# Substitutions in a minibinder against a cyanobacterial universal stress protein

The target was a universal stress protein from Cyanobacteriota.

Target sequence: MNIWLVVANPYAYDKAMWKGISEAQQNQAKLRVVFFINNNSINDVIGELGQTGWLGSNPLHKLQNSMLDGYRALANDVLKRVKRKAKEKEVELEVQEVIERPSLEEYLFELVEEDAIKIIVAGPQLLTAKIGKLPSIAEYIEED

Starting binder sequence: MKKFSKEEVEYYLKKAKEFLDLLQSIDDSEFTDEIIDDVFNFLLEVFKGTTFAKGFKKVYNGRGGFGEKRLLKDFLIKVLKGLIKKLEKQQ

Predicted starting complex, target first:
């Protein structure tokens, strides 16, 4: 029986992190932590930039790779910090992964099928107004 | 591409060439957040109301996620060069 923390914002996740750690501690449940990188969001940026036709595919591909590499580095920093903070509360992480997928919504529904009892989400700031389909066990945490 | 007035073309060309010269003359340590903000805000003004501006603003908002600032500088140089070429065709 596991509580999932899904972080999709590398700059604002503290409230979600502490809620996930606290719920795991109170329920004597395992904590599973994922940093989620949304491939569709990155691809949309590349597509919008490509509409002029003047940047060419090579510069856009280099930009896409740089954005991915940057988010992967930030993801590792987030996962290290969450692990340290969980350890301070005697909560052991069972999983800590970086997941690169097209849709956060689809991924969250897949987690429901994998024995999740609770899913706590720190979503991208730009997408918060559009998260309208969450599994019943998922809670989006608004950050300051 | 949006058609600009003669005065707008002259102004945007002058600023774009100044920023291009600046970015090409500095090393990576001199590519500061202030310069990044200045170049992005200029380009967002020029492309205001276009789909390109929408994607460009997302790059700006995520700029802290770049692993190598050199790649961001090279990207801005290419955008500035493309802009200059387009504006020169409108003269």
């Amino acid at each position: 029986m596991n509580i999932w923390l899904v972080v999709a914002n590398p700059y604002a996740y503290d409230k979600a992190m502490w809620k996930g750690i606290s719920e795991a501690q109170q329920n004597q449940a395992k904590l599973r932590v994922v940093f989620f990188i949304n491939n569709n969001s990155i691809n949309d940026v590349i597509g919008e930039l490509g509409q002029t036709g003047w940047l060419g595919s090579n510069p856009l591909h280099k930009l896409q790779n740089s954005m991915l590499d940057g988010y992967r580095a930030l993801a590792n920093d987030v996962l290290k910090r969450v692990k340290r903070k969980a350890k301070e509360k005697e909560v052991e992480l069972e999983v800590q992964e970086v997941i690169e997928r097209p849709s956060l919504e689809e991924y969250l529904f897949e987690l429901v099928e994998e024995d999740a009892i609770k899913i706590i989400v720190a979503g991208p700031q730009l997408l918060t107004a559009k998260i309208g389909k969450l599994p019943s066990i998922a809670e989006y945490i608004e950050e300051d | 591409m949006k058609k600009f007035s003669k005065e707008e073309v002259e102004y945007y060309l002058k600023k774009a060439k100044e920023f291009l010269d600046l970015l090409q003359s500095i090393d990576d340590s001199e590519f500061t957040d202030e310069i990044i903000d200045d170049v992005f805000n200029f380009l967002l003004e020029v492309f205001k109301g276009t789909t390109f501006a929408k994607g460009f603003k997302k790059v700006y908002n995520g700029r802290g996620g770049f692993g190598e600032k050199r790649l961001l500088k090279d990207f801005l140089i290419k955008v500035l060069k493309g802009l200059i070429k387009k504006l020169e065709k409108q003269q």

All structures, and all gains, losses and neutral effects on binding, were computational estimates rather than measurements.

Step 1. The Lys54Glu/Phe56Trp variant was predicted to bind more weakly than the starting design, which remained the template (the best design so far). In binder helix 3, Lys54 had grazed target Glu48 and Phe56 had rested against target Leu49. The variant could not be placed reliably on the target. Repulsion between the glutamates and crowding by the larger ring were both possible causes.

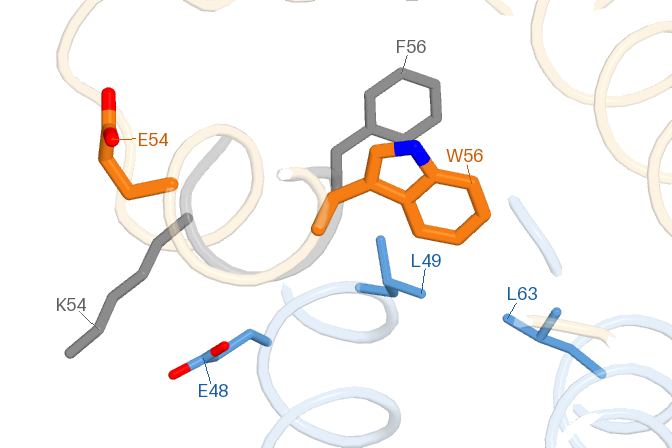
Lys54Glu/Phe56Trp overlaid on the earlier design's pose, with old side chains in gray, new ones in orange, and target Glu48, Leu49 and Leu63 in blue. Dashes in these pictures mark polar contacts in a single prediction; some don't hold up in repeat predictions, and the text doesn't count them.

Step 2. Modelled binding of the Gly62Asn/Gly65Ile variant was far stronger, and it became the template. In helix 3, Asn62 exchanged glycine's marginal contact with target Tyr71 for packing against Leu126 and Leu127. Ile65 gave up a backbone hydrogen bond to target Tyr11 and lay against Met67, Gly70 and Leu74. Covering this nonpolar surface probably helped, although neither substitution was tested alone.

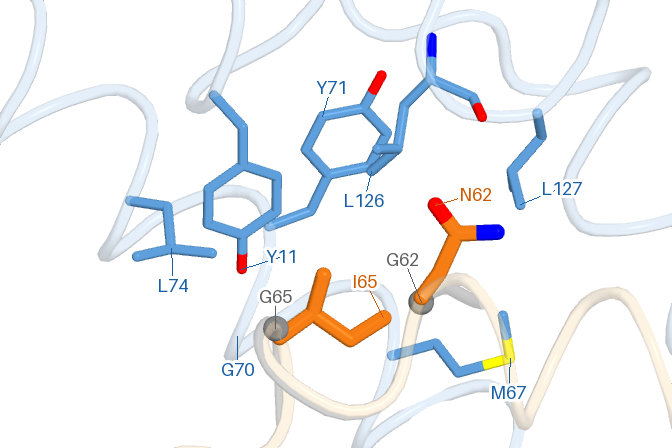
Gly62Asn/Gly65Ile with target Tyr11, Met67, Gly70, Tyr71, Leu74, Leu126 and Leu127.

Step 3. Applied to this template, Gly67Arg was predicted to benefit binding and was kept. The binder's loop glycine had made no consistent contact, whereas arginine reached target Gly70. A side chain here may have covered helix surface that the target's glycine left exposed.

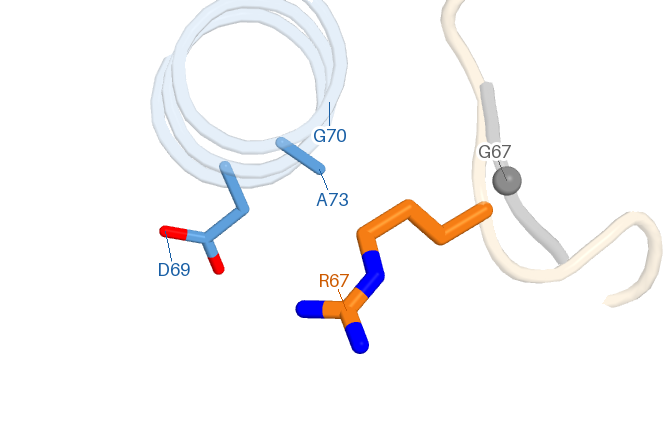
Gly67Arg with target Asp69, Gly70 and Ala73.

Step 4. According to the model, Arg67Phe probably left affinity about the same, and Arg67 was retained. Phenylalanine only brushed target Gly70, suggesting that neither arginine's charge nor its closer packing was essential. Simply replacing the flexible glycine may have been what mattered.

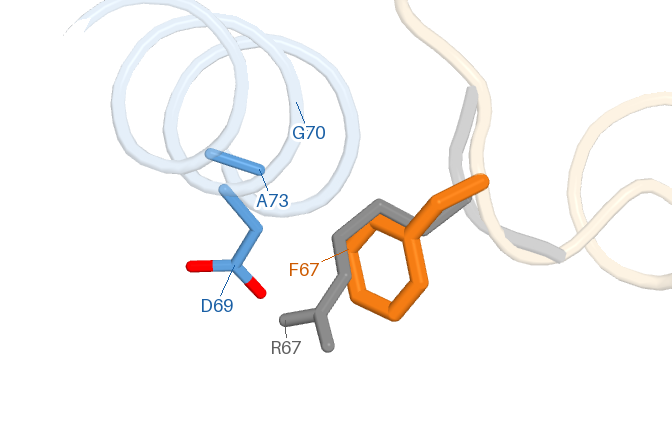
Arg67Phe with target Asp69, Gly70 and Ala73.

Step 5. Compared with the template, the Lys78Asp variant was predicted to bind more tightly, and it was carried forward. In helix 4, Asp78 preserved the contact with target Pro59 and added a salt bridge to target Lys62. Removing a positive charge near that lysine may have relieved repulsion. Elsewhere, binder Phe52 gained contact with target Trp54 and binder Val59 with target Met67, while binder Asn62 and Phe75 lost target Leu126 and Leu55, respectively.

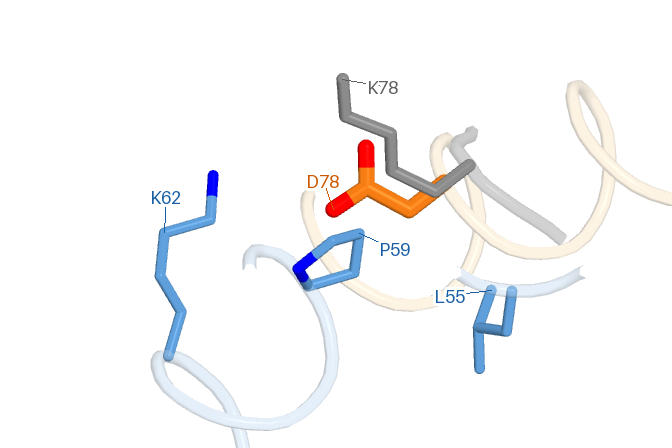
Lys78Asp with target Leu55, Pro59 and Lys62.

Step 6. Computed binding of the Lys54Ser variant was about as strong as that of the template, which was retained. Lysine's packing and salt bridge with target Glu48 gave way to a serine hydrogen bond, and binder Met1 gained contact with target Thr52. This salt bridge therefore appeared replaceable.

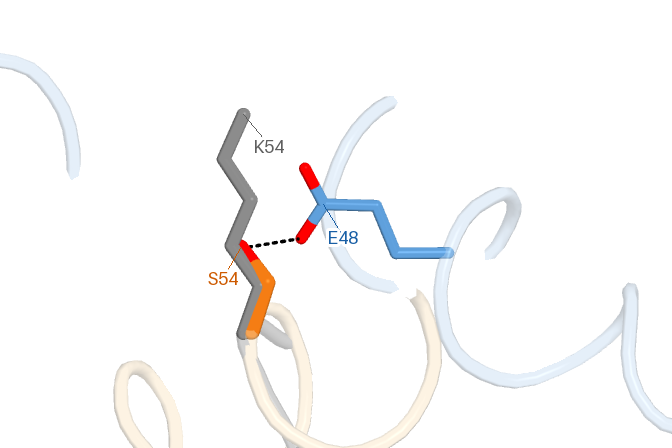
Lys54Ser with target Glu48.

Step 7. Lys58Leu was predicted to be detrimental to binding and was not kept. Leucine maintained this helix 3 position's contact with target Val45 but lost the salt bridge to Glu48, and binder Val59 parted from target Met67. Nonpolar contact alone apparently could not replace the charge pair.

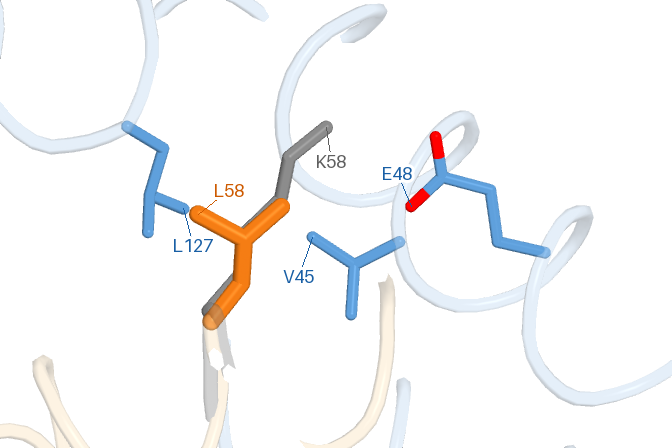
Lys58Leu with target Val45, Glu48 and Leu127.

Step 8. In the model, Phe52Met/Gly55Phe probably lowered affinity greatly, so the template stood. Met52 kept target Leu49 but traded Trp54 and Leu55 for Thr52. Phe55 met target Val45 and Leu49 in place of glycine's backbone hydrogen bond to Glu48. Binder Thr51, Phe56 and Val59 also lost contacts. Bulk at position 55 may have displaced helix 3, but the two effects could not be separated.

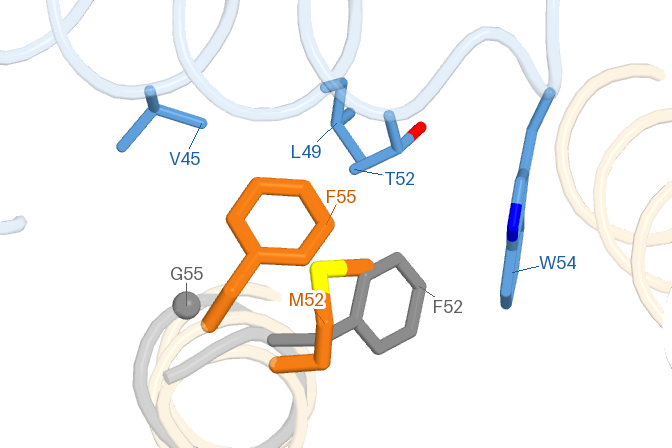
Phe52Met/Gly55Phe, with the old binder overlaid on the new pose, beside target Val45, Leu49, Thr52 and Trp54.

Step 9. Relative to the template, the Gly64Asn/Ile65Gly variant was predicted to bind more weakly and was set aside. Asn64 lost the backbone hydrogen bond to target Tyr11, and isoleucine's packing against target Met67, Tyr71 and Leu74 gave way to glancing contacts. Binder Val59 and Arg67 also lost their packing. This was consistent with a role for Ile65, without isolating it.

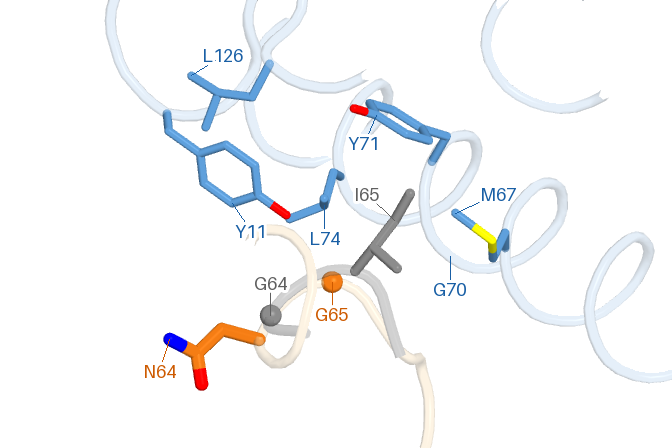
Gly64Asn/Ile65Gly with target Tyr11, Met67, Gly70, Tyr71 and Leu74.

Step 10. Modelled binding of the Thr51His/Asn62Tyr variant was weaker than that of the template, and neither substitution was kept. His51 retained packing and a hydrogen bond with target Gln51 but lost Glu48. Tyr62 reached target Leu126 as well as Leu127. Binder Phe75 regained target Leu55, while binder Val59 lost target Met67. The larger rings may have fitted less well despite the added contacts.

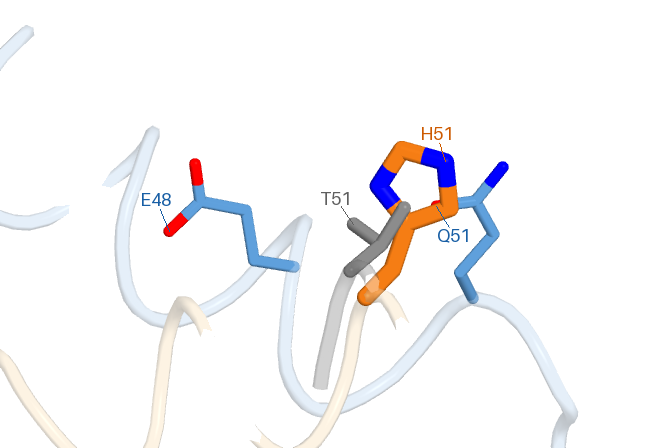
Thr51His with target Glu48 and Gln51.

Step 11. Phe52Ile/Arg67Gln was predicted to be roughly neutral for binding, leaving the template unchanged. Ile52 kept target Trp54 and exchanged Leu49 and Leu55 for Gln51, while Gln67 lay against target Gly70 and Ala73 as arginine had. New packing of binder Phe56 on target Trp54 and binder Lys58 on target Glu48 may have offset contacts lost by binder Gly55 and Val59.

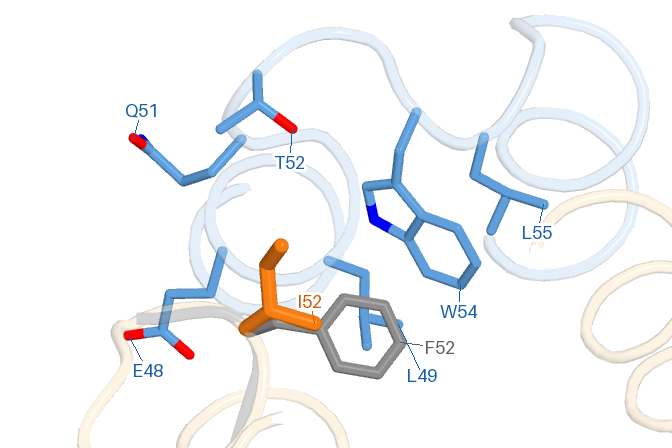
Phe52Ile with target Leu49, Gln51, Trp54 and Leu55.

Step 12. The model indicated that Asp78Lys/Gly82Ile probably reduced affinity sharply, and the pair was dropped. Lys78 still touched target Pro59 but lost the salt bridge to Lys62. Ile82 pressed against target Trp54 and Leu55, where glycine had only skimmed Trp54, and binder Gly55 and Gly64 lost their backbone hydrogen bonds. Reversing step 5 likely contributed, and bulk at position 82 may have added to the cost.

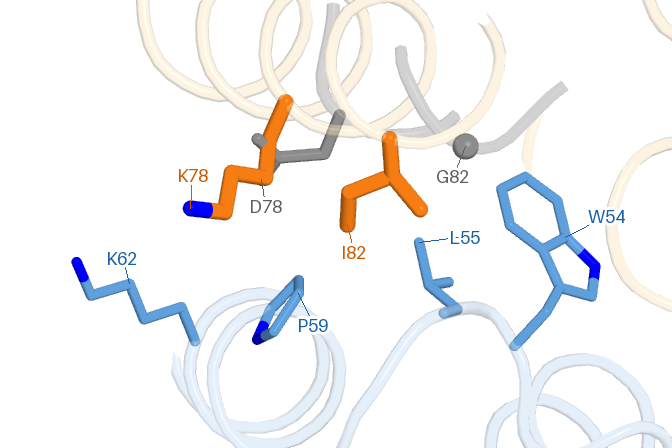
Asp78Lys/Gly82Ile with target Trp54, Leu55, Pro59 and Lys62.

Step 13. The Phe75Trp variant and the template were predicted to bind about equally, so Phe75 stayed. In helix 4, tryptophan kept the contacts with target Leu49 and Leu63, reached Pro59 and hydrogen-bonded to its backbone. The site seemed to accept a larger ring, but the contacts did not explain the absence of a gain.

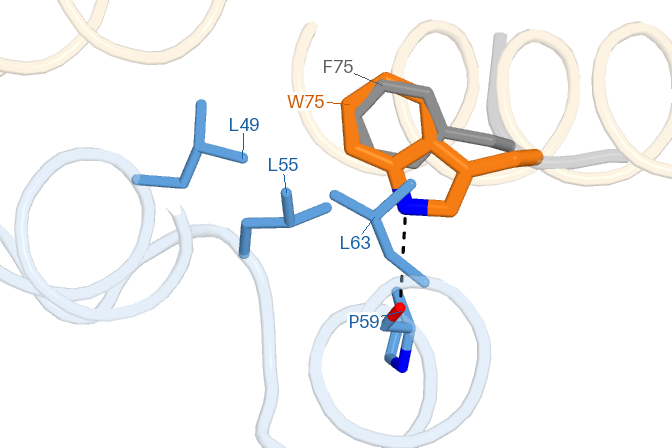
Phe75Trp with target Leu49, Leu55, Pro59 and Leu63.

Step 14. Computed binding of the Asp78Pro variant roughly matched that of the template, which was retained. Proline kept the contact with target Pro59 without a salt bridge to Lys62. The gain in step 5 thus probably owed more to removing lysine than to forming the bridge.

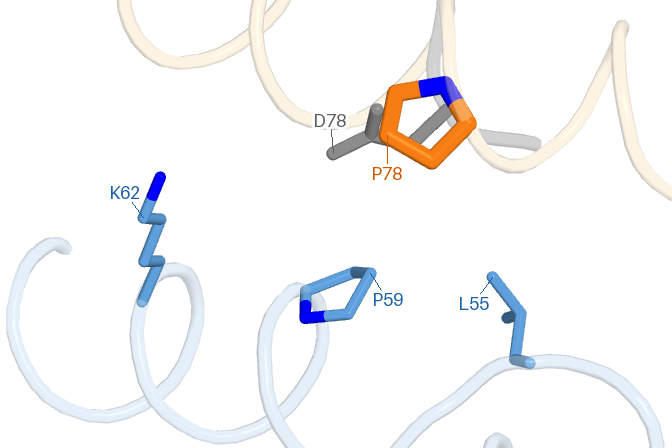
Asp78Pro with target Leu55, Pro59 and Lys62.

Step 15. Ile65Tyr/Lys86Phe was predicted to be highly detrimental to binding and was not adopted. Tyr65 kept target Met67, Tyr71 and Leu74 and added Leu126, while Phe86 touched target Trp54 as lysine had. However, binder Gly64 lost its hydrogen bond to target Tyr11, and binder Phe52 and Val59 lost contacts. Either new ring may have disturbed the surrounding fit.

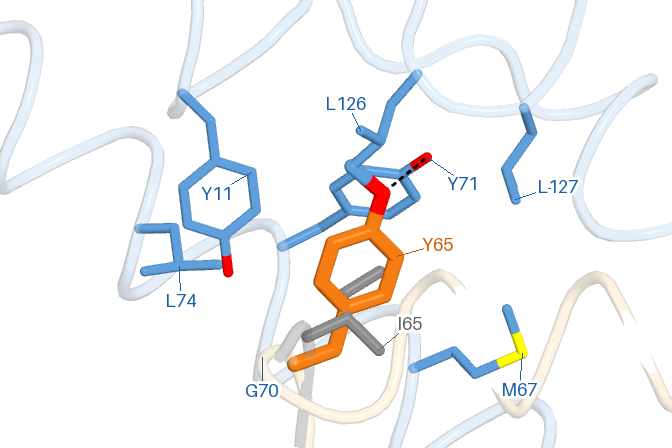
Ile65Tyr with target Tyr11, Met67, Tyr71, Leu74 and Leu126.

Step 16. According to the model, Lys58Tyr probably lowered affinity greatly, and Lys58 was retained. Tyrosine still met target Val45 and hydrogen-bonded to the backbone of Leu127, but the salt bridge to Glu48 disappeared. As with leucine, this pointed to a need for the positive charge, and the ring's bulk may have deepened the loss.

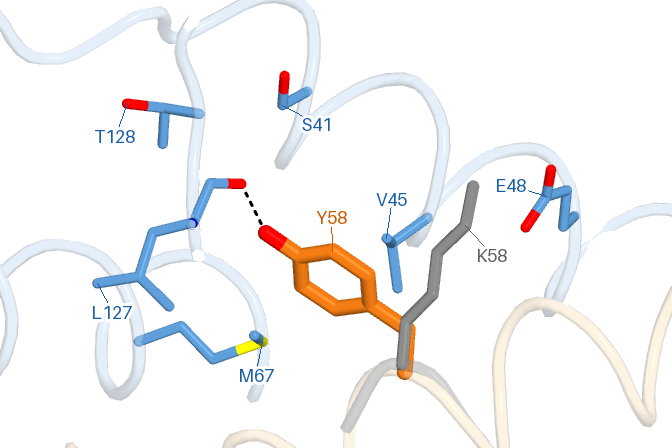
Lys58Tyr with target Val45, Glu48, Met67 and Leu127.

The best design was the step 5 template, Gly62Asn/Gly65Ile/Gly67Arg/Lys78Asp. It was predicted to bind far better than the starting design, with a confidently modelled interface.

Final binder sequence: MKKFSKEEVEYYLKKAKEFLDLLQSIDDSEFTDEIIDDVFNFLLEVFKGTTFAKGFKKVYNNRGIFREKRLLKDFLIDVLKGLIKKLEKQQ

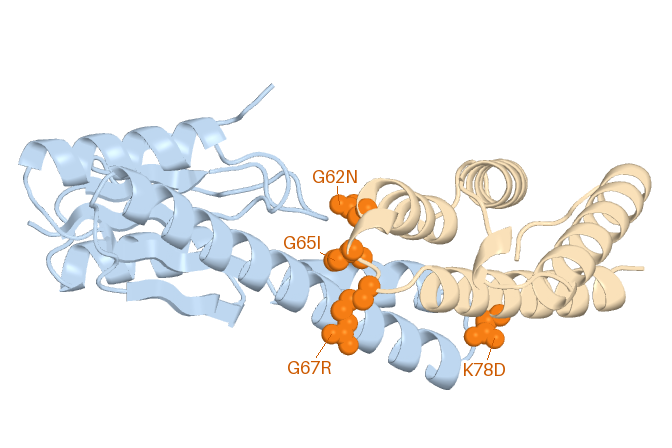
The whole final complex, with the target in pale blue, the binder in pale orange and side chains differing from the start as orange spheres.

Overall, the predictions favored a binder that covered the target's nonpolar surface with helices 3 and 4 and the loop between them. Binder Ile65 lay on target Met67, Tyr71 and Leu74, and was favored together with binder Asn62 beside target Leu127. Binder Phe47, Phe52, Phe56, Phe66, Phe75 and Val79 supplied hydrophobic packing across target Leu49, Trp54, Leu55 and Leu63. On the binder, the predictions also favored lysine at 58 facing target Glu48, aspartate or proline over lysine at 78 near target Lys62, and a side chain rather than glycine at 67. Ser54, Trp75 and, alongside Gln67, Ile52 were tolerated.

The changes to avoid were removing the charge at binder position 58 and placing lysine at 78. On the weaker evidence of paired substitutions, the predictions also disfavored enlarging binder Gly55, Gly64 or Gly82, and replacing Ile65 with glycine or tyrosine.